The target is a GreA/GreB family elongation factor from Paenibacillaceae, or possibly one domain of it. The binder is a 90-residue minibinder.

Target sequence: MNHSFMHQDAKSRLVDQLTYFDEEKINFLHQYLPEHNQKRRLVEKTLSDYSFFLKKLINNLNEEDLNARALIGSELELRFLEDDCSETFTIVFPHHADPGRNRISFLSPIGFQLLMTQSNQTYQLDIPSGEMSVKVEGIKFVHCDDKNENE

Starting binder: DDDDSDSSSAELRKLLSKIKSGKSGLVEEIIFLLFNTFLDKEEIELLRKVVAKNKNAVDEIKEYFENNSGLSRIIKKYLDYLEKYIKKIQ

The predicted pose of the binder on its target:
Amino acid sequence: MNHSFMHQDAKSRLVDQLTYFDEEKINFLHQYLPEHNQKRRLVEKTLSDYSFFLKKLINNLNEEDLNARALIGSELELRFLEDDCSETFTIVFPHHADPGRNRISFLSPIGFQLLMTQSNQTYQLDIPSGEMSVKVEGIKFVHCDDKNENE
Amino acid sequence: DDDDSDSSSAELRKLLSKIKSGKSGLVEEIIFLLFNTFLDKEEIELLRKVVAKNKNAVDEIKEYFENNSGLSRIIKKYLDYLEKYIKKIQ
């Protein structure tokens, strides 16, 4: 029951994301979206909005707000409305994606559309395999994007 | 003068080369595009057509995940929808 520790650890992780986007966003975009087109501008805009949200969240961090919207590092519980089955997965950076272990890049079609979604709401996702309806049943920030595995 | 298939193939090659590195096979490149890459609707349609032209692609993707981490429900959903698409254009 170390709520203070959890807030400090989560704050550090979110600051790391802000620092990464502040320092590496251009290199990141060059790697994944090198053409200067509408697609790249959409992702740039989304990352800027996300970074602005993170700054506000960090400045007044609490557990309720931390888990209010899906972040990079959030674990989401999704219910797939077509077959009424649930699955838990984590939004991560592209280099840490492992869809077989439910780690989905925030750049992927499903990850991008789920970024910043809210708990207890239904979304229509447009993914390569078709359209699917999901309900976000739960969000918990866990930060599975670990460059330093602490053993 | 119908270079439409050549134009689509060139655009797919361009897409693959933009986000490449370290991927050695078509199946691994398809997986990278499905799960690591932001694609617009036109690119998604191109990817579906590439998958449809390779009859073994769905089975190879399935084997890839079974040999590495297993099939999650999201991967099963992707594959199910891709199979439906392929059947529709047959």

The site spans strands, loops and short stretches of helix. It includes the target's nonpolar F80, F89, P99, I104, I110 and P128, its acidic E82, D83 and E87, and its basic K39. All structures and outcomes here are computed, and none has been tested in the laboratory.

Each variant is built on the current lead, initially the starting binder, and compared with it. Replacements are always in the binder.

What does E43D do to the starting binder?

Result: It is predicted to be harmless, with no clear gain. Aspartate is shorter than glutamate but still forms the salt bridge to the target's K39, suggesting that either acid can serve. Some contacts shift elsewhere, and the starting binder remains the current lead.

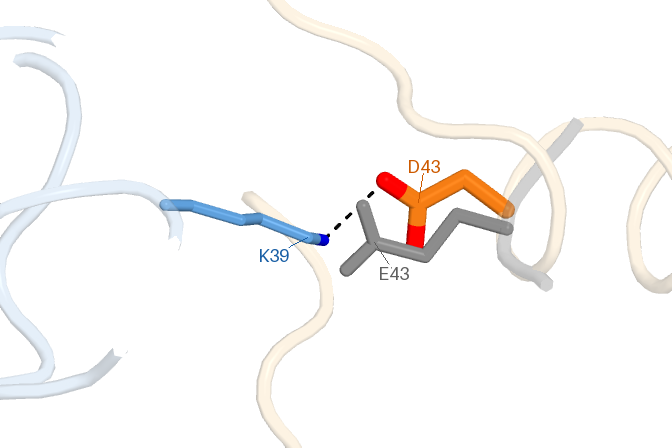
E43D beside the target's K39, with the old side chain in gray, the new one in orange and target residues in blue. In every panel, a dashed line is a polar contact in that particular model; some don't hold up in repeat predictions, and the text doesn't count them.

How does D6P/V27A/I86A fare?

Result: Predicted binding is greatly improved, and this variant becomes the current lead. None of the old residues had a steady target contact, and among the new ones only P6 grazes the target, at Q31. The pose shifts, bringing the binder's I31, F32 and F35 against the target's P99, A97 and I104, respectively, while some other contacts lapse. The benefit may be indirect, and no one replacement can be credited.

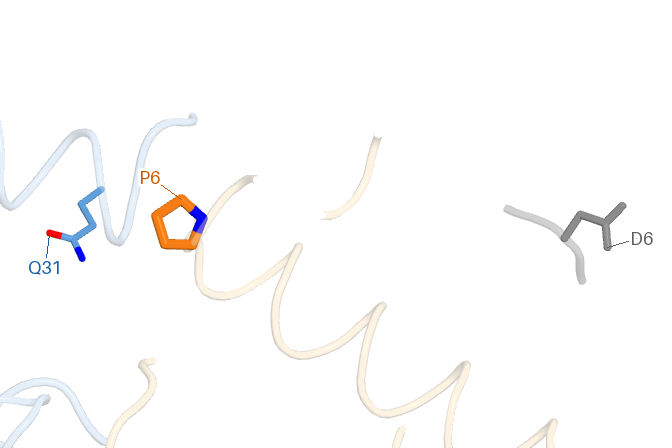
D6P near the target's Q31, with the old binder laid onto the new pose.

What follows from F38S/R48A/I75S?

Result: The variant is predicted to bind more tightly and takes over as the current lead. The binder's F38 lay against the target's K39, V43, L107 and F112. The much smaller serine still touches L107 and makes a backbone hydrogen bond to K39. Position 48 has no steady contact before or after. Position 75 lets go of the target's P99, which the binder's F32 now meets. These contacts do not readily explain the gain, but the ring at 38 appears dispensable.

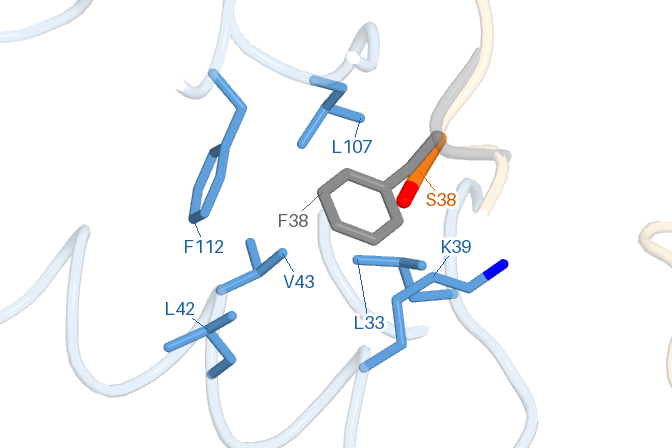
F38S with the target's L33, K39, L42, V43, L107 and F112.

What happens with F35Y/N36Y/R73H?

Result: Predicted binding is far weaker. The variant cannot be placed reliably on the target. In the current lead, F35 rests against the target's F89, P99 and I104, N36 hydrogen-bonds to the backbone of its P94, and R73 forms salt bridges with its D83 and E87. Histidine is shorter than arginine and mostly uncharged, a plausible liability, though the tyrosines could also contribute.

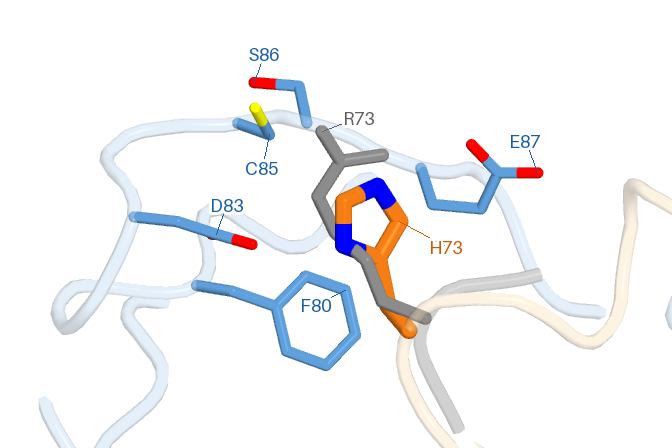
R73H with the target's F80, D83, C85, S86 and E87.

How does F35Y/N36H/R73W compare with the current lead?

Result: It is predicted to diminish binding sharply. Y35 keeps the contacts of phenylalanine, while H36 trades the hydrogen bond to the target's P94 for other nearby contacts. W73 still lies along the target's F80 and C85 but cannot form salt bridges, and the binder's K77 loses its own to the target's E82. Weaker charge pairing with this acidic patch is one likely cause.

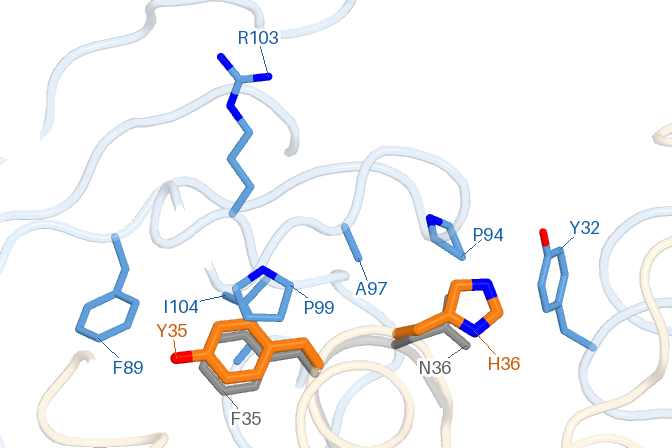
F35Y and N36H with the target's Y32, F89, P94, A97, P99, R103 and I104.

What is the effect of L39M?

Result: This replacement is predicted to be very harmful. The binder's L39 only brushes the target's K39 and P109, and methionine brushes P109 alone. Elsewhere, the binder's D40 gains a salt bridge to the target's K39, while its F32 loses touch with the target's A97. Such small changes leave the size of the loss unexplained.

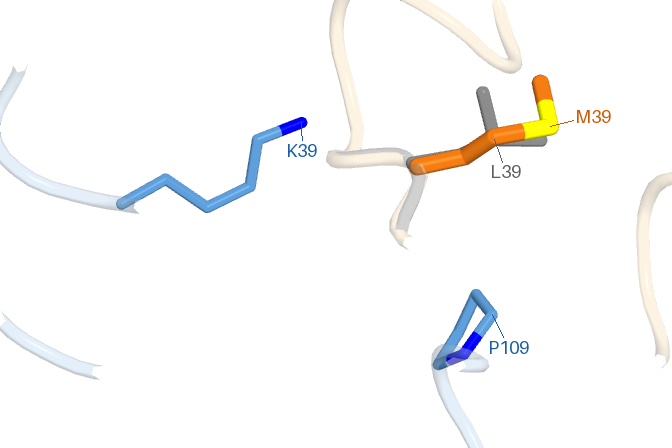
L39M beside the target's K39 and P109.

How does T37P/K77I/Y81L turn out?

Result: The variant is predicted to bind much more weakly, and no trustworthy pose emerges. In the current lead, T37 skims the target's L107, S108 and P109, K77 pairs with its E82 and touches M132, and Y81 covers its P128 and S129. Losing a charge, losing a ring or constraining the loop with proline could each matter.

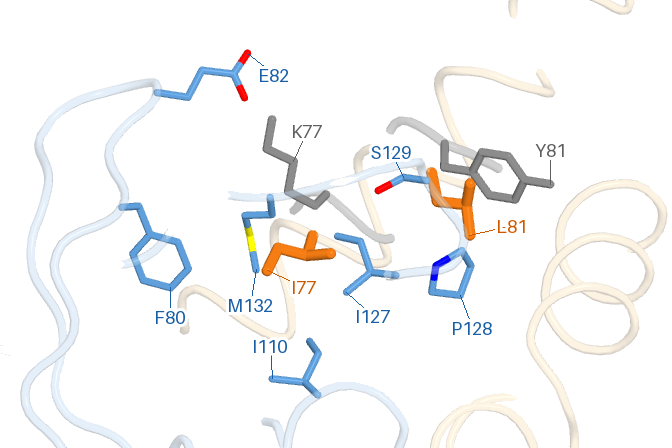
K77I and Y81L with the target's F80, E82, I110, I127, P128, S129 and M132.

What does I31M/E43K/L71A do?

Result: Predicted binding is greatly reduced, leaving the binder's position uncertain. I31 had touched the target's P99, and L71 had only slight contact with its E87. E43K puts a positive charge where an acid paired with the target's K39. Repulsion is a reasonable suspect, although this replacement is not tested alone.

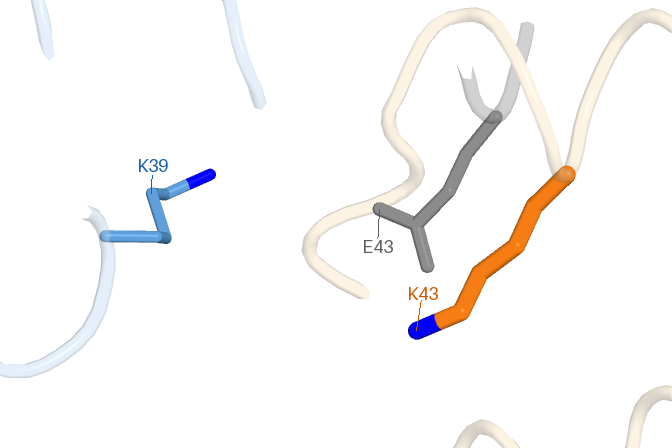
E43K beside the target's K39.

What comes of P6E/F35L/I44L?

Result: The combination is predicted to be strongly harmful. Position 6 has no steady contact either way. L35 still touches the target's P99 but loses F89, I104 and the backbone hydrogen bond with S105, bonding to S108 instead. L44 keeps the target's P128 and exchanges P109 for S129. The thinner nonpolar contact at 35 may account for much of the loss.

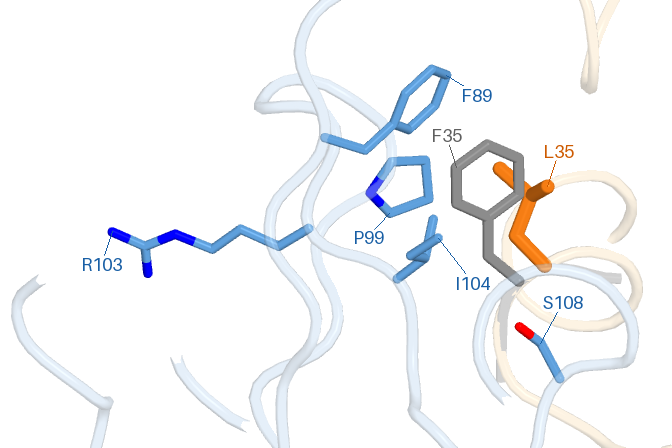
F35L with the target's F89, P99, R103, I104 and S108.

How does I44Y/I74V/Y81E perform?

Result: Much weaker binding is predicted. V74 reaches the same target residues as isoleucine, F80, F89 and I110, though with less bulk. Y44 gives up the target's P109 for S129, and E81 no longer covers its P128. The binder's N36 also loses its hydrogen bond to the target's P94, and R73 its salt bridge to E87. The damage may be spread across the interface.

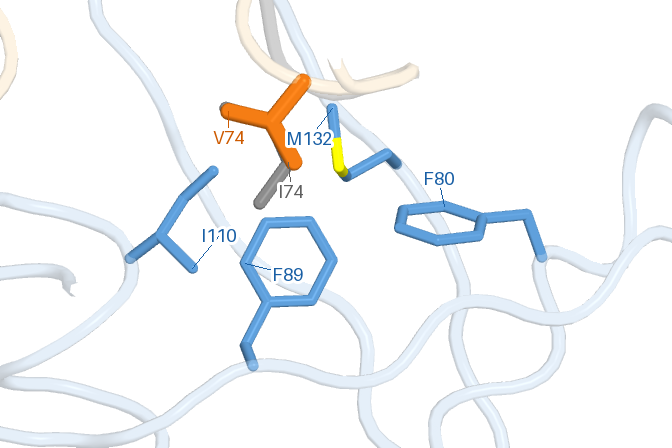
I74V with the target's F80, F89, I110 and M132.

What does F35L do by itself?

Result: It is predicted to diminish binding severely, with no dependable pose. Leucine is hydrophobic too, but probably cannot span the target's F89, P99 and I104 as the flat phenylalanine ring does. This replacement could be enough to explain the earlier result for P6E/F35L/I44L.

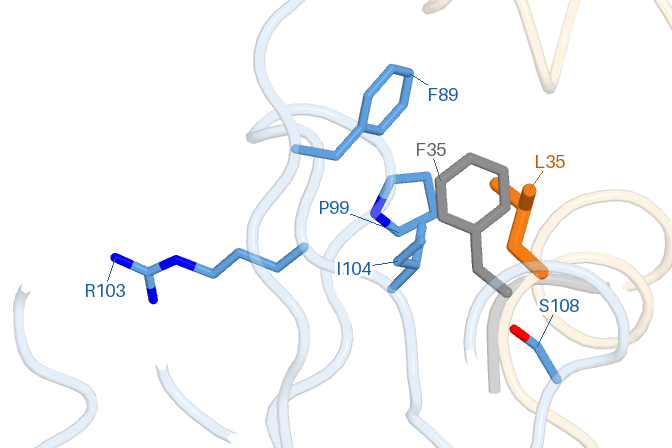
F35L shown against the target's F89, P99, R103, I104 and S108.

What happens with E43D/I74F/Y78R?

Result: Predicted binding is far weaker, and the variant has no well-defined position on the target. E43D was harmless in the starting binder, so suspicion falls on the others. I74 sat against the target's F80, F89 and I110, where phenylalanine may be too bulky. Y78 lay against its I110 and P128, a nonpolar surface likely to suit arginine poorly.

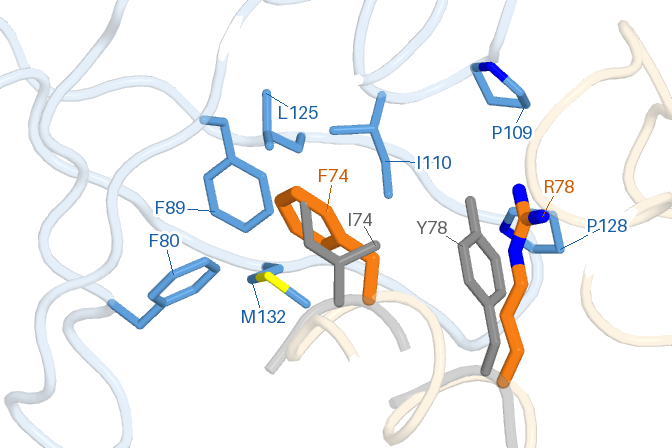
I74F and Y78R with the target's F80, F89, P109, I110, L125, P128 and M132.

How does L34S affect the current lead?

Result: The variant is predicted to bind far more weakly. L34 made only glancing contact with the target's S108 and P109, and serine still grazes P109. Yet the pose shifts, and the neighboring F35 loses the target's F89 and I104 along with its backbone bond to S105. Leucine may help hold the binder's second helix in place, and with it F35.

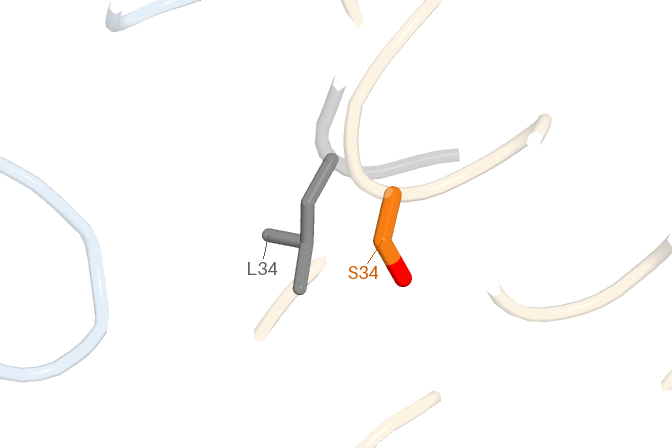
L34S, with no target residue close enough to be drawn.

What is the outcome of N36S/L39D/R73E?

Result: Predicted binding is steeply reduced, and the complex cannot be modelled with confidence. R73E turns a partner of the target's D83 and E87 into a like charge that probably repels them. The variant also shortens N36, which bonded to the target's P94, and puts an acid at the binder's position 39, where even methionine was predicted to be harmful.

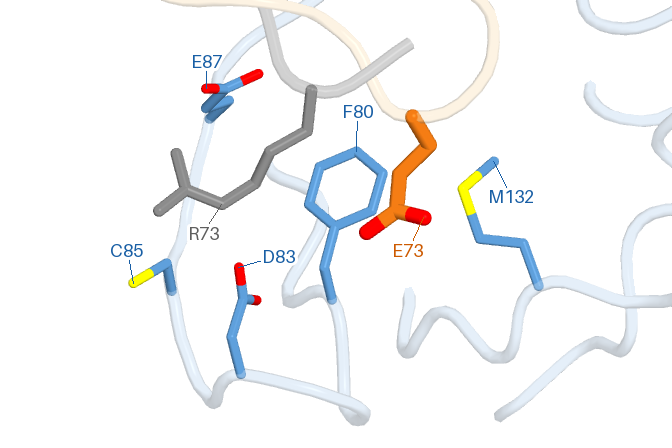
R73E with the target's F80, D83, C85, E87 and M132, the variant laid onto the earlier design's pose.

What does I31L do?

Result: It is predicted to boost binding, and the variant becomes the current lead. Leucine touches the target's P99 just as isoleucine did, while the binder's F32 loses that contact. The contacts offer no clear reason for the gain. Leucine may simply fit better in this helix or against the proline.

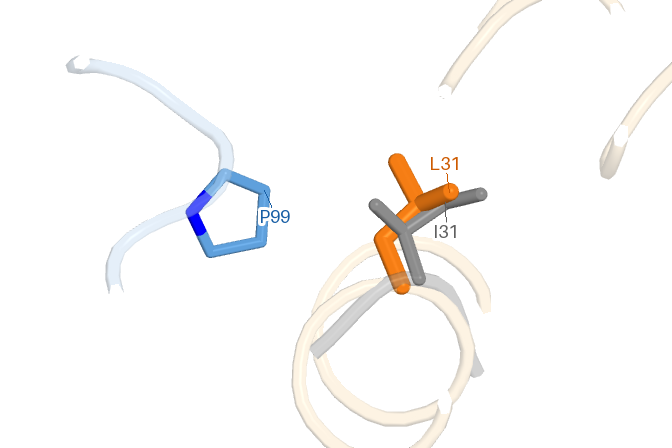
I31L beside the target's P99.

How does L34I/I44Q/Y81I fare?

Result: The set is predicted to be highly harmful. No convincing pose is found. I44Q puts a polar amide where isoleucine met the target's P109 and P128, Y81I removes the ring from its P128 and S129, and L34I alters a position already sensitive to serine. Their shares of the loss cannot be separated.

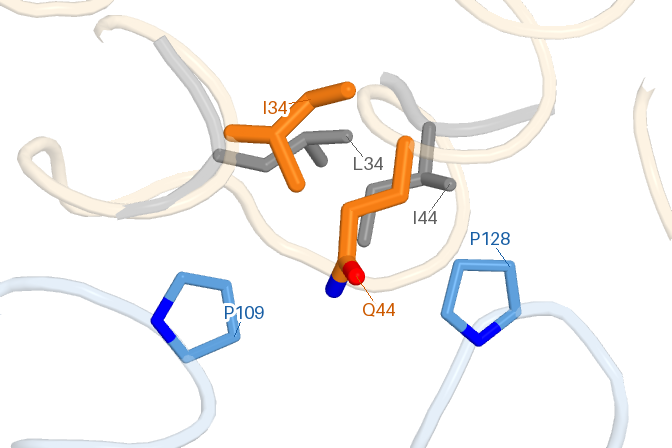
I44Q and L34I with the target's P109 and P128.

What comes of K23E/N36S/E43D?

Result: Predicted binding is essentially unchanged, so the current lead stays. Position 23 has no steady target contact, and D43 keeps the salt bridge to the target's K39. S36 loses the hydrogen bond to the target's P94 and only lightly touches that region. The bond therefore seems dispensable, which points to L39D or R73E in the earlier N36S/L39D/R73E.

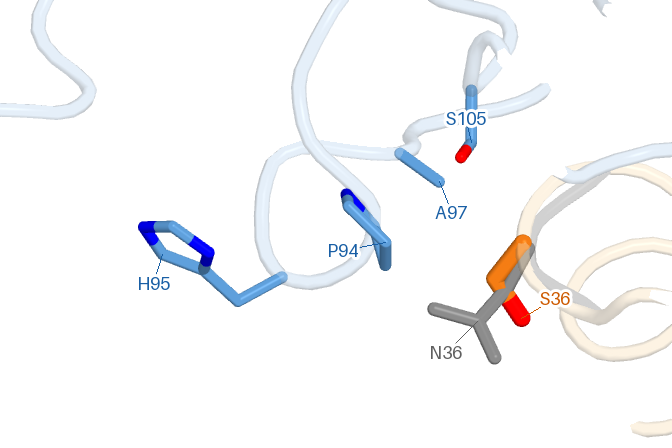
N36S with the target's P94, H95, A97 and S105.

The best design overall carries D6P/V27A/I86A, F38S/R48A/I75S and I31L. It is predicted to bind far more tightly than the starting binder, with a confidently modelled interface.

Final binder: DDDDSPSSSAELRKLLSKIKSGKSGLAEEILFLLFNTSLDKEEIELLAKVVAKNKNAVDEIKEYFENNSGLSRISKKYLDYLEKYAKKIQ

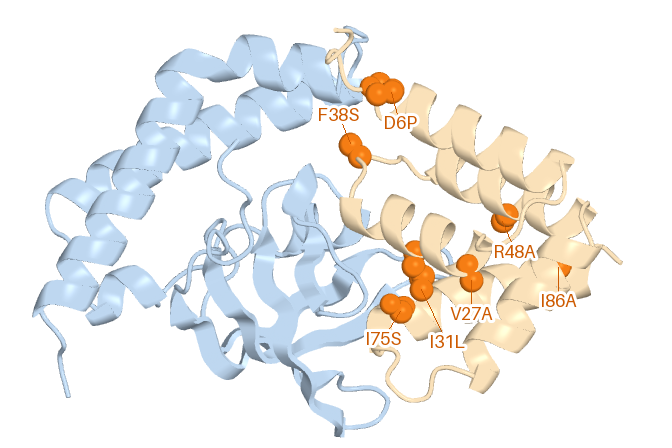
The whole final complex, with the target in pale blue, the binder in pale orange and side chains that differ from the start as orange spheres.

The predictions favor phenylalanine at binder position 35, across the target's F89, P99 and I104, and leucine over isoleucine at 31, against its P99. They also favor keeping the binder's L34 and L39, although both have little direct contact.

Other preferences rest largely on combined replacements and are less certain. The binder's I44, I74, Y78 and Y81 supply aliphatic and aromatic cover for the surface around the target's F80, F89, P109, I110 and P128. Positive R73 and K77 face the target's acidic E82, D83 and E87, while either acid at binder position 43 pairs with its K39. Serine appears acceptable at binder positions 36 and 38.

The predictions argue most directly against F35L, L34S and L39M. They also caution against removing or reversing the paired charges, and against putting polar or charged side chains on the target's nonpolar surface.